# Design review: a minibinder against a CdiI immunity protein domain-containing protein

The target is a CdiI immunity protein domain-containing protein, or possibly one domain of it: MSIYSNIDKYIDYFSNTNREFCIIVSGYPEYEDELYNFIDEVYKSDLLKKDYRPYLESLEDSEELFNIIGTEEIIEYIDMADFETVKALLTYYVRWHRFDDEAWEWVAETGIFFKLLNRIKEIVG

The starting design is a 76-residue minibinder: MSRRDIIRIKVSSEWDKEDRDELAFRLEFQLLRRYRALLGEDSPEYKKALRLYEAIKNGDVGEYLDGVFEFPRLPQ

Here is the predicted structure of the unmutated complex.
Amino acid sequence: MSIYSNIDKYIDYFSNTNREFCIIVSGYPEYEDELYNFIDEVYKSDLLKKDYRPYLESLEDSEELFNIIGTEEIIEYIDMADFETVKALLTYYVRWHRFDDEAWEWVAETGIFFKLLNRIKEIVG
Amino acid sequence: MSRRDIIRIKVSSEWDKEDRDELAFRLEFQLLRRYRALLGEDSPEYKKALRLYEAIKNGDVGEYLDGVFEFPRLPQ
């Protein structure tokens, strides 16, 4: 099934930011199946933006963006983002796990995945 | 809470140049800048992160093939 047909399910999943998105097993985070399913569906979708780093670097506000992308301030930025920027941001956060395996928990707890999905739904829906 | 004091960075022999460039980008913005500002350029944390950054930028896959490298997570 596509990420678009499941978007309401994932919005509901990420709406509870107090959820325990992962537990620590043998020193490593193990995420819930629903979060792994979400990530897998993003990777299989057209939401994973090719060349997302040069895209973000080309934005006129790129310096300000990179100052806030690791903070809660990104939430207000997402409100005004167009579809290509939303895809680039989603790709940034999804790929972050490869370099910090606790990143998805922080992104989910902060409400960033919830905000991105709602913005996607606003744009496409 | 205590298990989130460490950032674990996995390096894979299967990475292509795009993956290595993305790691270098993240090392610069998420570790090196913060370690320099908070701990200084002489700190062992900064020096360890810089060595990994330079190895990745130089394509030295043999030294960092299939490894997990741990770095302290600094408070926000």

The site is mostly helical. It combines the target's aromatic Y52, F66, Y92, W96 and F99 with basic R53, R95 and R98 and acidic D100 and E102. The binder's first helix initially sets E22, F25, R26 and Q30 against the aromatics, while its loop residues R4 and R73 pair with the acids. All structures and outcomes here are computed from a structural model, so they are plausible predictions that no measurement has verified.

Step 1. The binder is modified through R26E, and its predicted affinity holds about steady. R26, in the first helix, lies against target Y92, W96 and F99 and hydrogen-bonds to Y52 and the Y92 backbone. The glutamate variant cannot be placed reliably, so contacts do not explain why reversing the charge matters so little. The starting design remains the current lead.

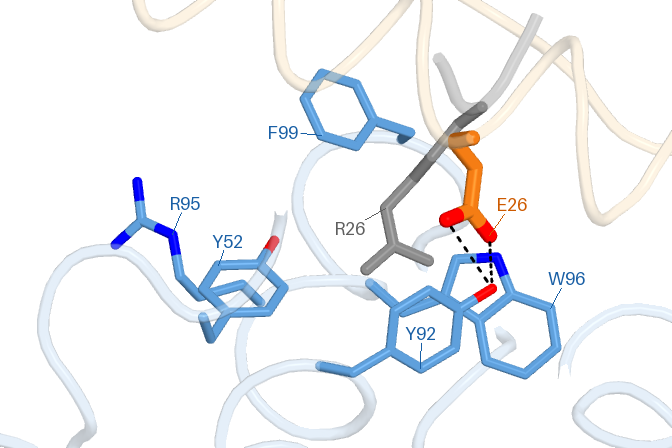
R26E, with the old side chain in gray, the new one in orange, and target Y52, Y92, R95, W96 and F99 in blue. In every panel, a dashed line is a polar contact in that particular model; the text counts only contacts that most of the models share.

Step 2. Carrying L27I and P75N, the design is predicted to bind more strongly than the current lead. Helix position 27 makes no lasting target contact in either form, while loop residue N75 now grazes target T71 and E72. The binder shifts: its I7 leaves target D100, its R8 pairs with target E102, and its K10 forms a backbone-to-backbone hydrogen bond with target F99. This reseating may explain the gain, though neither mutation is isolated. Both are carried forward.

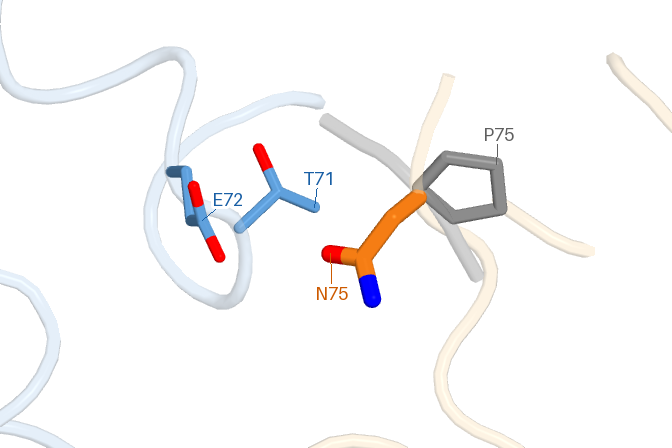
P75N beside target T71 and E72, with the old binder laid onto the new pose.

Step 3. E22Q makes the binder bind the target far worse in the model. Helix residue E22 forms a salt bridge with target R95, hydrogen-bonds to Y52 and rests against R53 and F99. Glutamine has nearly the same shape but no charge, which suggests that the charge matters, although the variant yields no dependable structure. E22 stays.

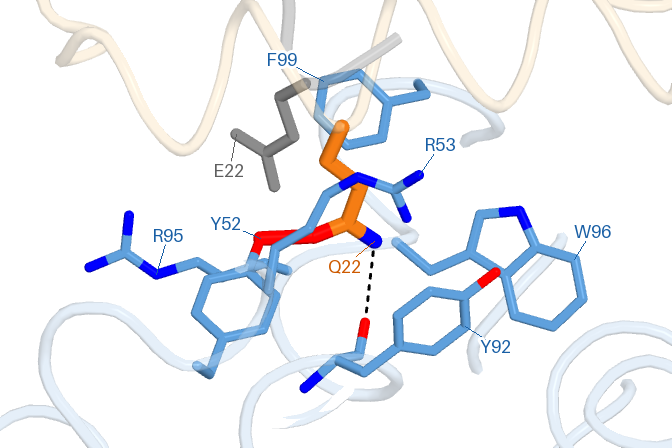
E22Q among target Y52, R53, R95 and F99.

Step 4. Against the current lead, the variant with E22Q and N75D loses heavily on predicted affinity. Its placement is uncertain. The loop's new aspartate could be repelled by target E72, but removing the charge from binder E22 is already very costly alone, so the effect of N75D cannot be read. Neither is kept.

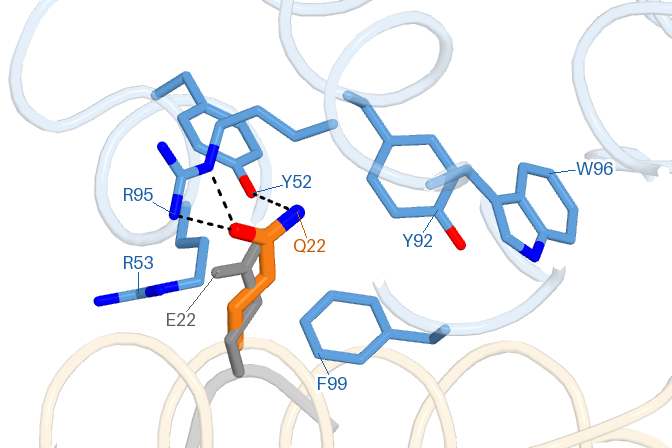
E22Q in the double mutant, with target Y52, R53, R95 and F99.

Step 5. With R4A and F25K introduced, the binder's computed affinity falls. In the current lead, loop residue R4 pairs with target E109, and helix residue F25 lies against target R53, E57 and Y92. Alanine cannot form that salt bridge, and lysine replaces a flat ring with a positive charge near a target arginine. Either could hurt, but the model settles on no clear arrangement. Both are dropped.

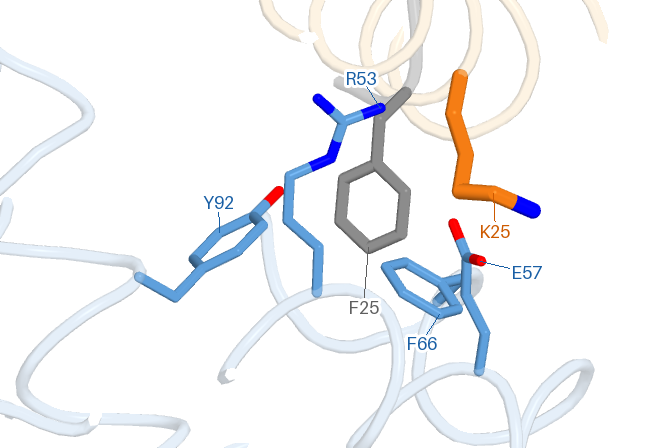
F25K with target R53, E57, F66 and Y92.

Step 6. Carrying R26Y and F29Q, both in the first helix, the design is expected to be a far stronger binder than the current lead. Y26 retains the arginine's hydrogen bonds to target Y52 and the Y92 backbone, still packs against Y92, W96 and F99, and adds a hydrogen bond to the W96 backbone. Binder Q29 touches target F66 as the phenylalanine does, and binder E22 gains a salt bridge to target R98. A ring with a polar tip plausibly suits this aromatic pocket, though the mutations share the credit. Both are adopted.

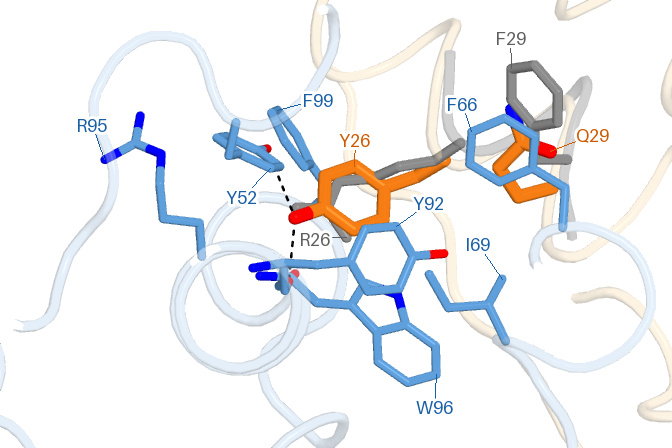
R26Y and F29Q with target Y52, F66, I69, Y92, W96 and F99.

Step 7. L23W and Q29Y together worsen the modelled binding. Both helix positions gain contacts: W23 reaches target R98 as well as F99, and Y29 keeps target F66 while hydrogen-bonding to E57. However, the binder moves, and its strand residues R8 and K10 lose their backbone hydrogen bonds to target D100 and F99. The larger rings may win local contacts at the strand's expense. The current lead stands.

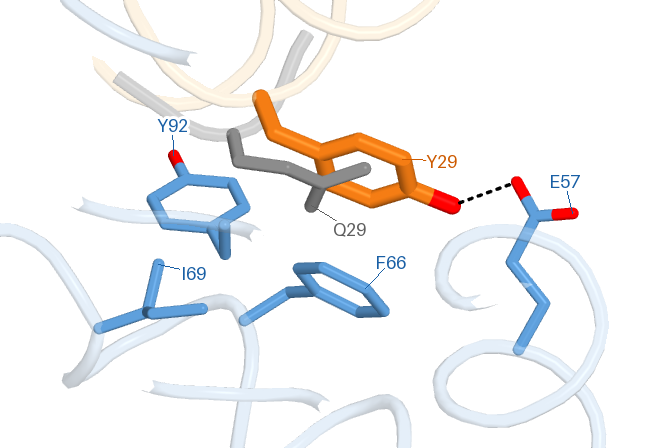
Q29Y with target E57, F66, I69 and Y92.

Step 8. Against the current lead, the R3E and E18G variant loses on predicted affinity. Loop residue R3 forms a salt bridge with target E102, whereas E3 finds no stable partner, as might be expected of an acid facing acids. Helix position 18 only brushes target R53 either way, though glycine could destabilize the helix. The causes are not separated, and neither mutation is retained.

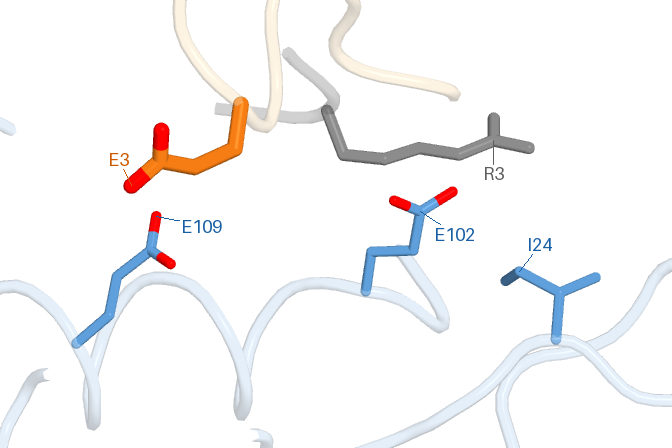
R3E with target I24, E102 and E109.

Step 9. The binder is modified through R4K, and its predicted affinity rises. In this loop, lysine preserves the arginine's packing and salt bridge with target E109, so positive charge still faces an acidic surface. Binder R8 also gains packing against target E102, but such similar contacts do not clearly explain the improvement. K4 joins the current lead.

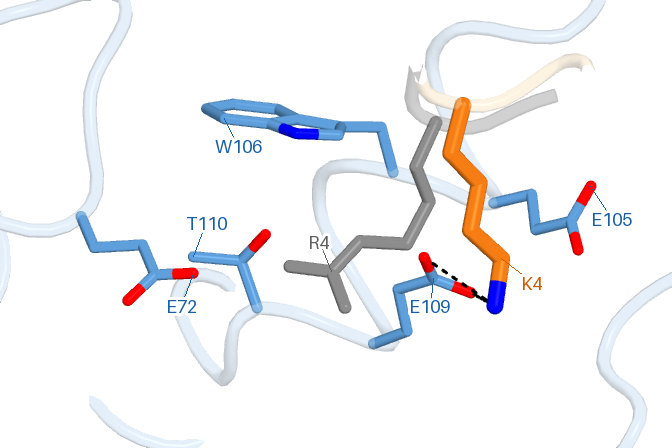
R4K with target E72, E105, W106 and E109.

Step 10. Carrying E18Q and E22D, the design is predicted to be a far weaker binder than the current lead. Binder Q18 remains at the fringe of the interface. D22 keeps the bonds to target Y52 and R95 and pairs with R53, but loses the R98 salt bridge; binder R8 also loses its backbone hydrogen bond to target D100. Reach may therefore matter as well as charge, although E22D is not tested alone. Both are discarded.

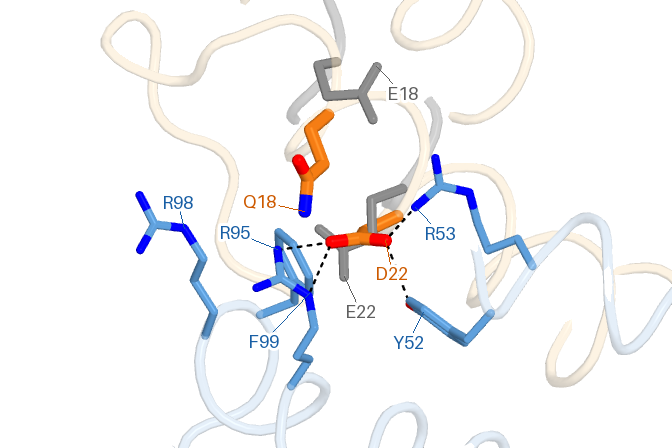
E22D and E18Q with target Y52, R53, R95, R98 and F99.

Step 11. Q76N leaves the modelled binding essentially unchanged. The binder's C-terminal glutamine only skims target T71, and the shorter asparagine has no persistent contact, so there is probably little to lose here. The current lead keeps Q76.

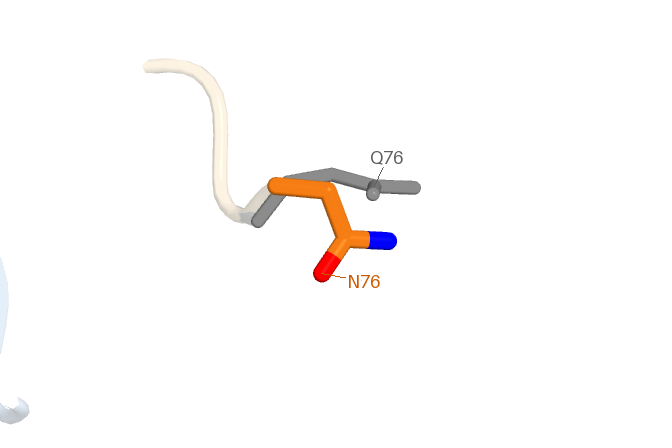
Q76N, with no target residue close enough to be drawn.

Step 12. Against the current lead, the L23W and Q30M variant loses by a wide margin on computed affinity. Helix residue Q30 hydrogen-bonds to target Y92 and rests on W96; methionine touches W96 and F99 but gives up that bond. Binder W23 still meets target F99, yet the pose changes, as it does with L23W in step 7. Extra bulk and lost polarity are both possible causes. Neither mutation goes forward.

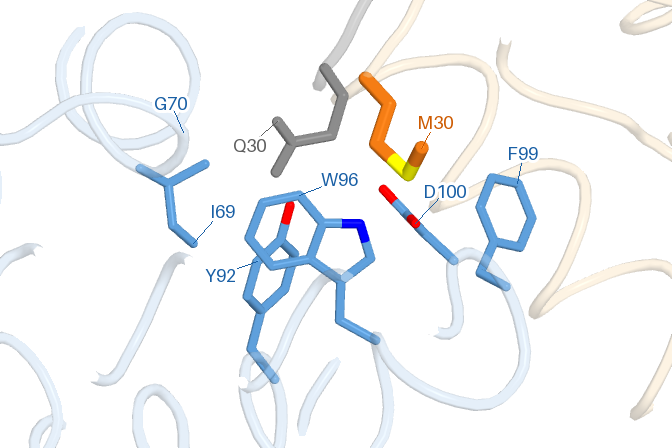
Q30M with target I69, Y92, W96 and F99.

Step 13. With I9V and Y26R introduced, predicted affinity falls sharply. Strand position 9 loses only a glancing contact with target F99. The restored arginine keeps the tyrosine's other partners but lacks its hydrogen bond to the target's W96 backbone, and binder K4 separates from target E109. Read with step 6, this points toward tyrosine at position 26, though both comparisons include a second mutation. The current lead is unchanged.

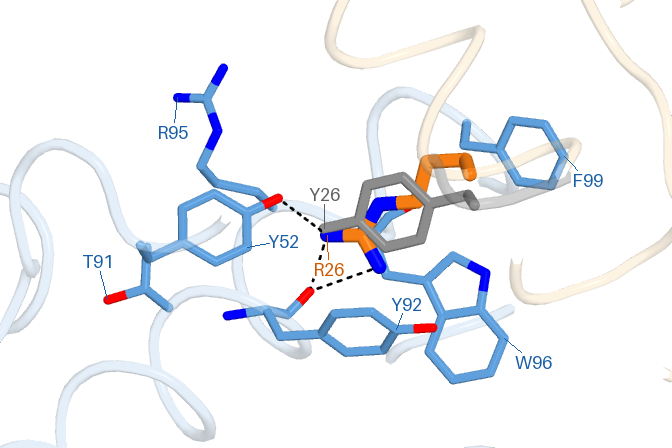
Y26R with target Y52, Y92, W96 and F99.

Step 14. Carrying R33Y, the design is expected to bind more weakly than the current lead. Helix residue R33 both lies against target F66 and forms a salt bridge with E63. Tyrosine preserves only the packing, suggesting that a ring cannot make up for the missing charge pair. R33 stays.

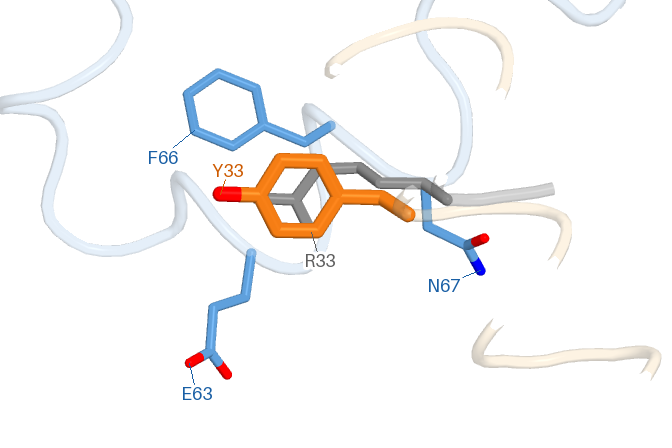
R33Y with target E63, F66 and N67.

Step 15. E22I makes the predicted binding far worse. Isoleucine still sits against target R53 and F99, but cannot hydrogen-bond to Y52 or pair with R95 and R98. Binder Y26 also loses its bond to the target's W96 backbone. Packing alone appears insufficient in this basic patch, and the mutation is rejected.

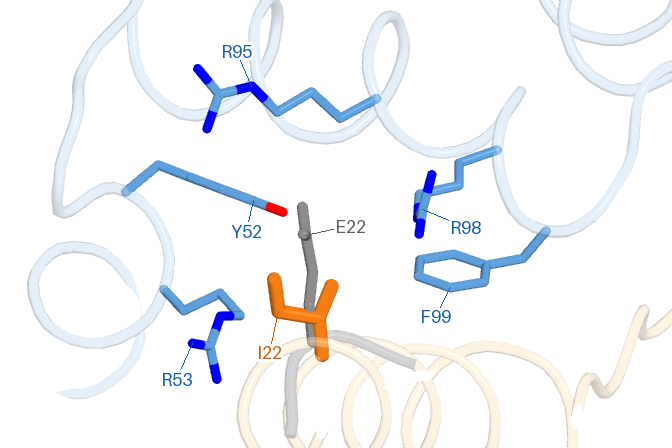
E22I with target Y52, R53, R95, R98 and F99.

Step 16. Against the current lead, the R8Q and Q29M variant roughly ties on modelled affinity. Strand residue Q8 loses the salt bridge to target E102, but keeps its backbone hydrogen bond to D100 and adds a bond to the D101 backbone. Helix residue M29 retains target F66 and I69 and also reaches Y92. These changes may offset each other, or each may be minor. Neither is adopted.

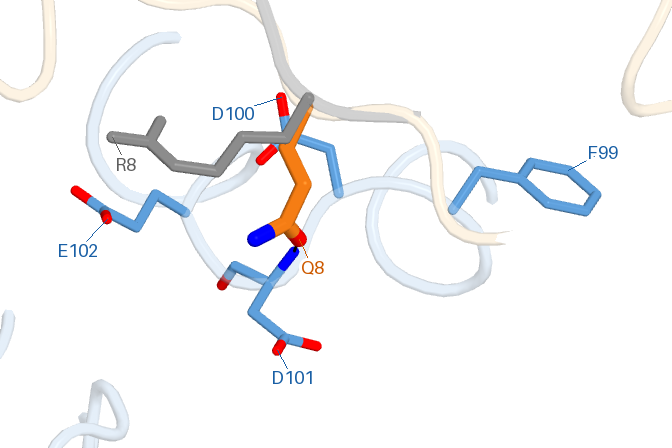
R8Q with target F99, D100, D101 and E102.

Step 17. The binder is modified through Q30K and Q76H, and its computed affinity drops steeply. K30 lies against target Y92 and W96 without the glutamine's hydrogen bond, and binder Y26 loses its bond to the W96 backbone. H76 loses a faint contact with target T71, a loss tolerated in step 11. An unpaired charge among aromatics is thus the likelier cause, though it is not isolated. Both are dropped.

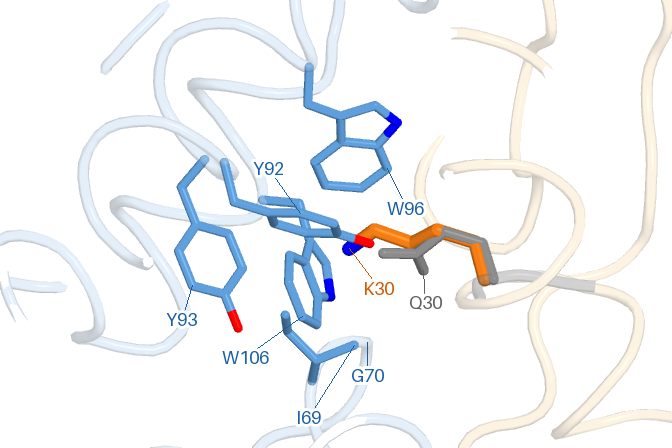
Q30K with target I69, Y92, Y93, W96 and W106.

Step 18. Carrying R8H and E18D, the design is predicted to bind about as well as the current lead. H8 retains the backbone hydrogen bond to target D100 and the packing against D100 and E102, trading the E102 salt bridge for another hydrogen bond to D100. Binder D18, like the glutamate, hardly meets target R53. As in step 16, the charge at binder position 8 seems replaceable. The current lead stands.

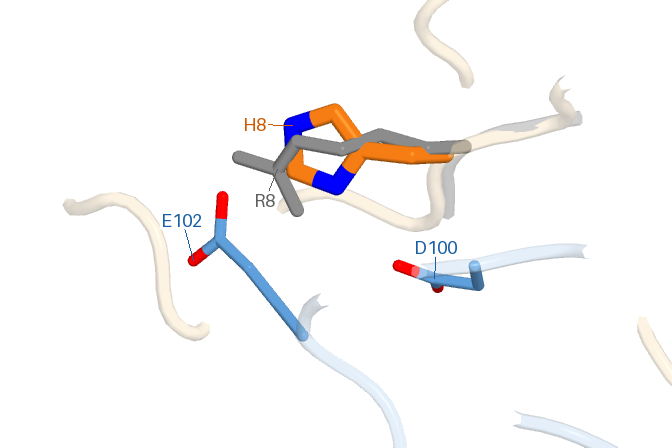
R8H with target D100 and E102.

The best design overall carries R4K, R26Y, L27I, F29Q and P75N, has a confidently modelled interface, and is predicted to bind far better than the start: MSRKDIIRIKVSSEWDKEDRDELAFYIEQQLLRRYRALLGEDSPEYKKALRLYEAIKNGDVGEYLDGVFEFPRLNQ

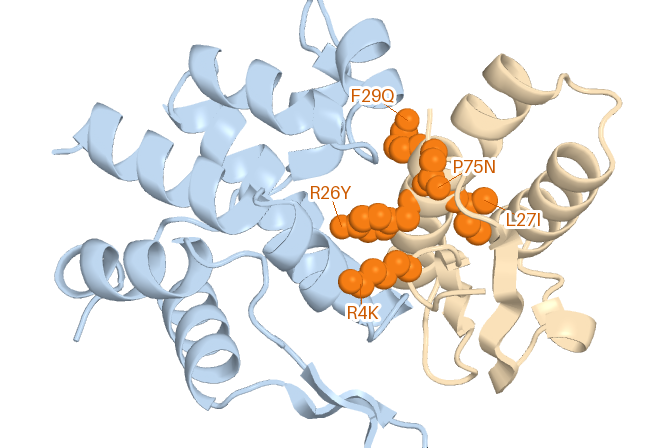
The whole final complex, with the target in pale blue, the binder in pale orange, and side chains that differ from the start as orange spheres.

The predictions favor a helix that packs against the target's aromatics while satisfying nearby polar groups. The clearest preference is for glutamate at binder position 22, which reaches target Y52, R95 and R98. Arginine at 33 suits target E63 and F66. Paired mutations support, less directly, tyrosine at 26 among target Y92, W96 and F99, phenylalanine at 25, and a neutral, hydrogen-bonding glutamine at 30.

Outside the helix, the model favors positive residues at binder positions 3 and 4 facing target E102 and E109, with lysine preferred to arginine at 4. It also appears to favor backbone hydrogen bonds from binder positions 8 and 10 to target D100 and F99, while allowing some side-chain variation at 8, 18 and 76. The predictions argue against neutralizing or shortening binder E22 and against trading R33 for tyrosine. More tentatively, they disfavor an acid at 3, lysine at 25, lysine or methionine at 30, and tryptophan at 23, which accompanies a shifted pose and weaker predicted binding both times it appears.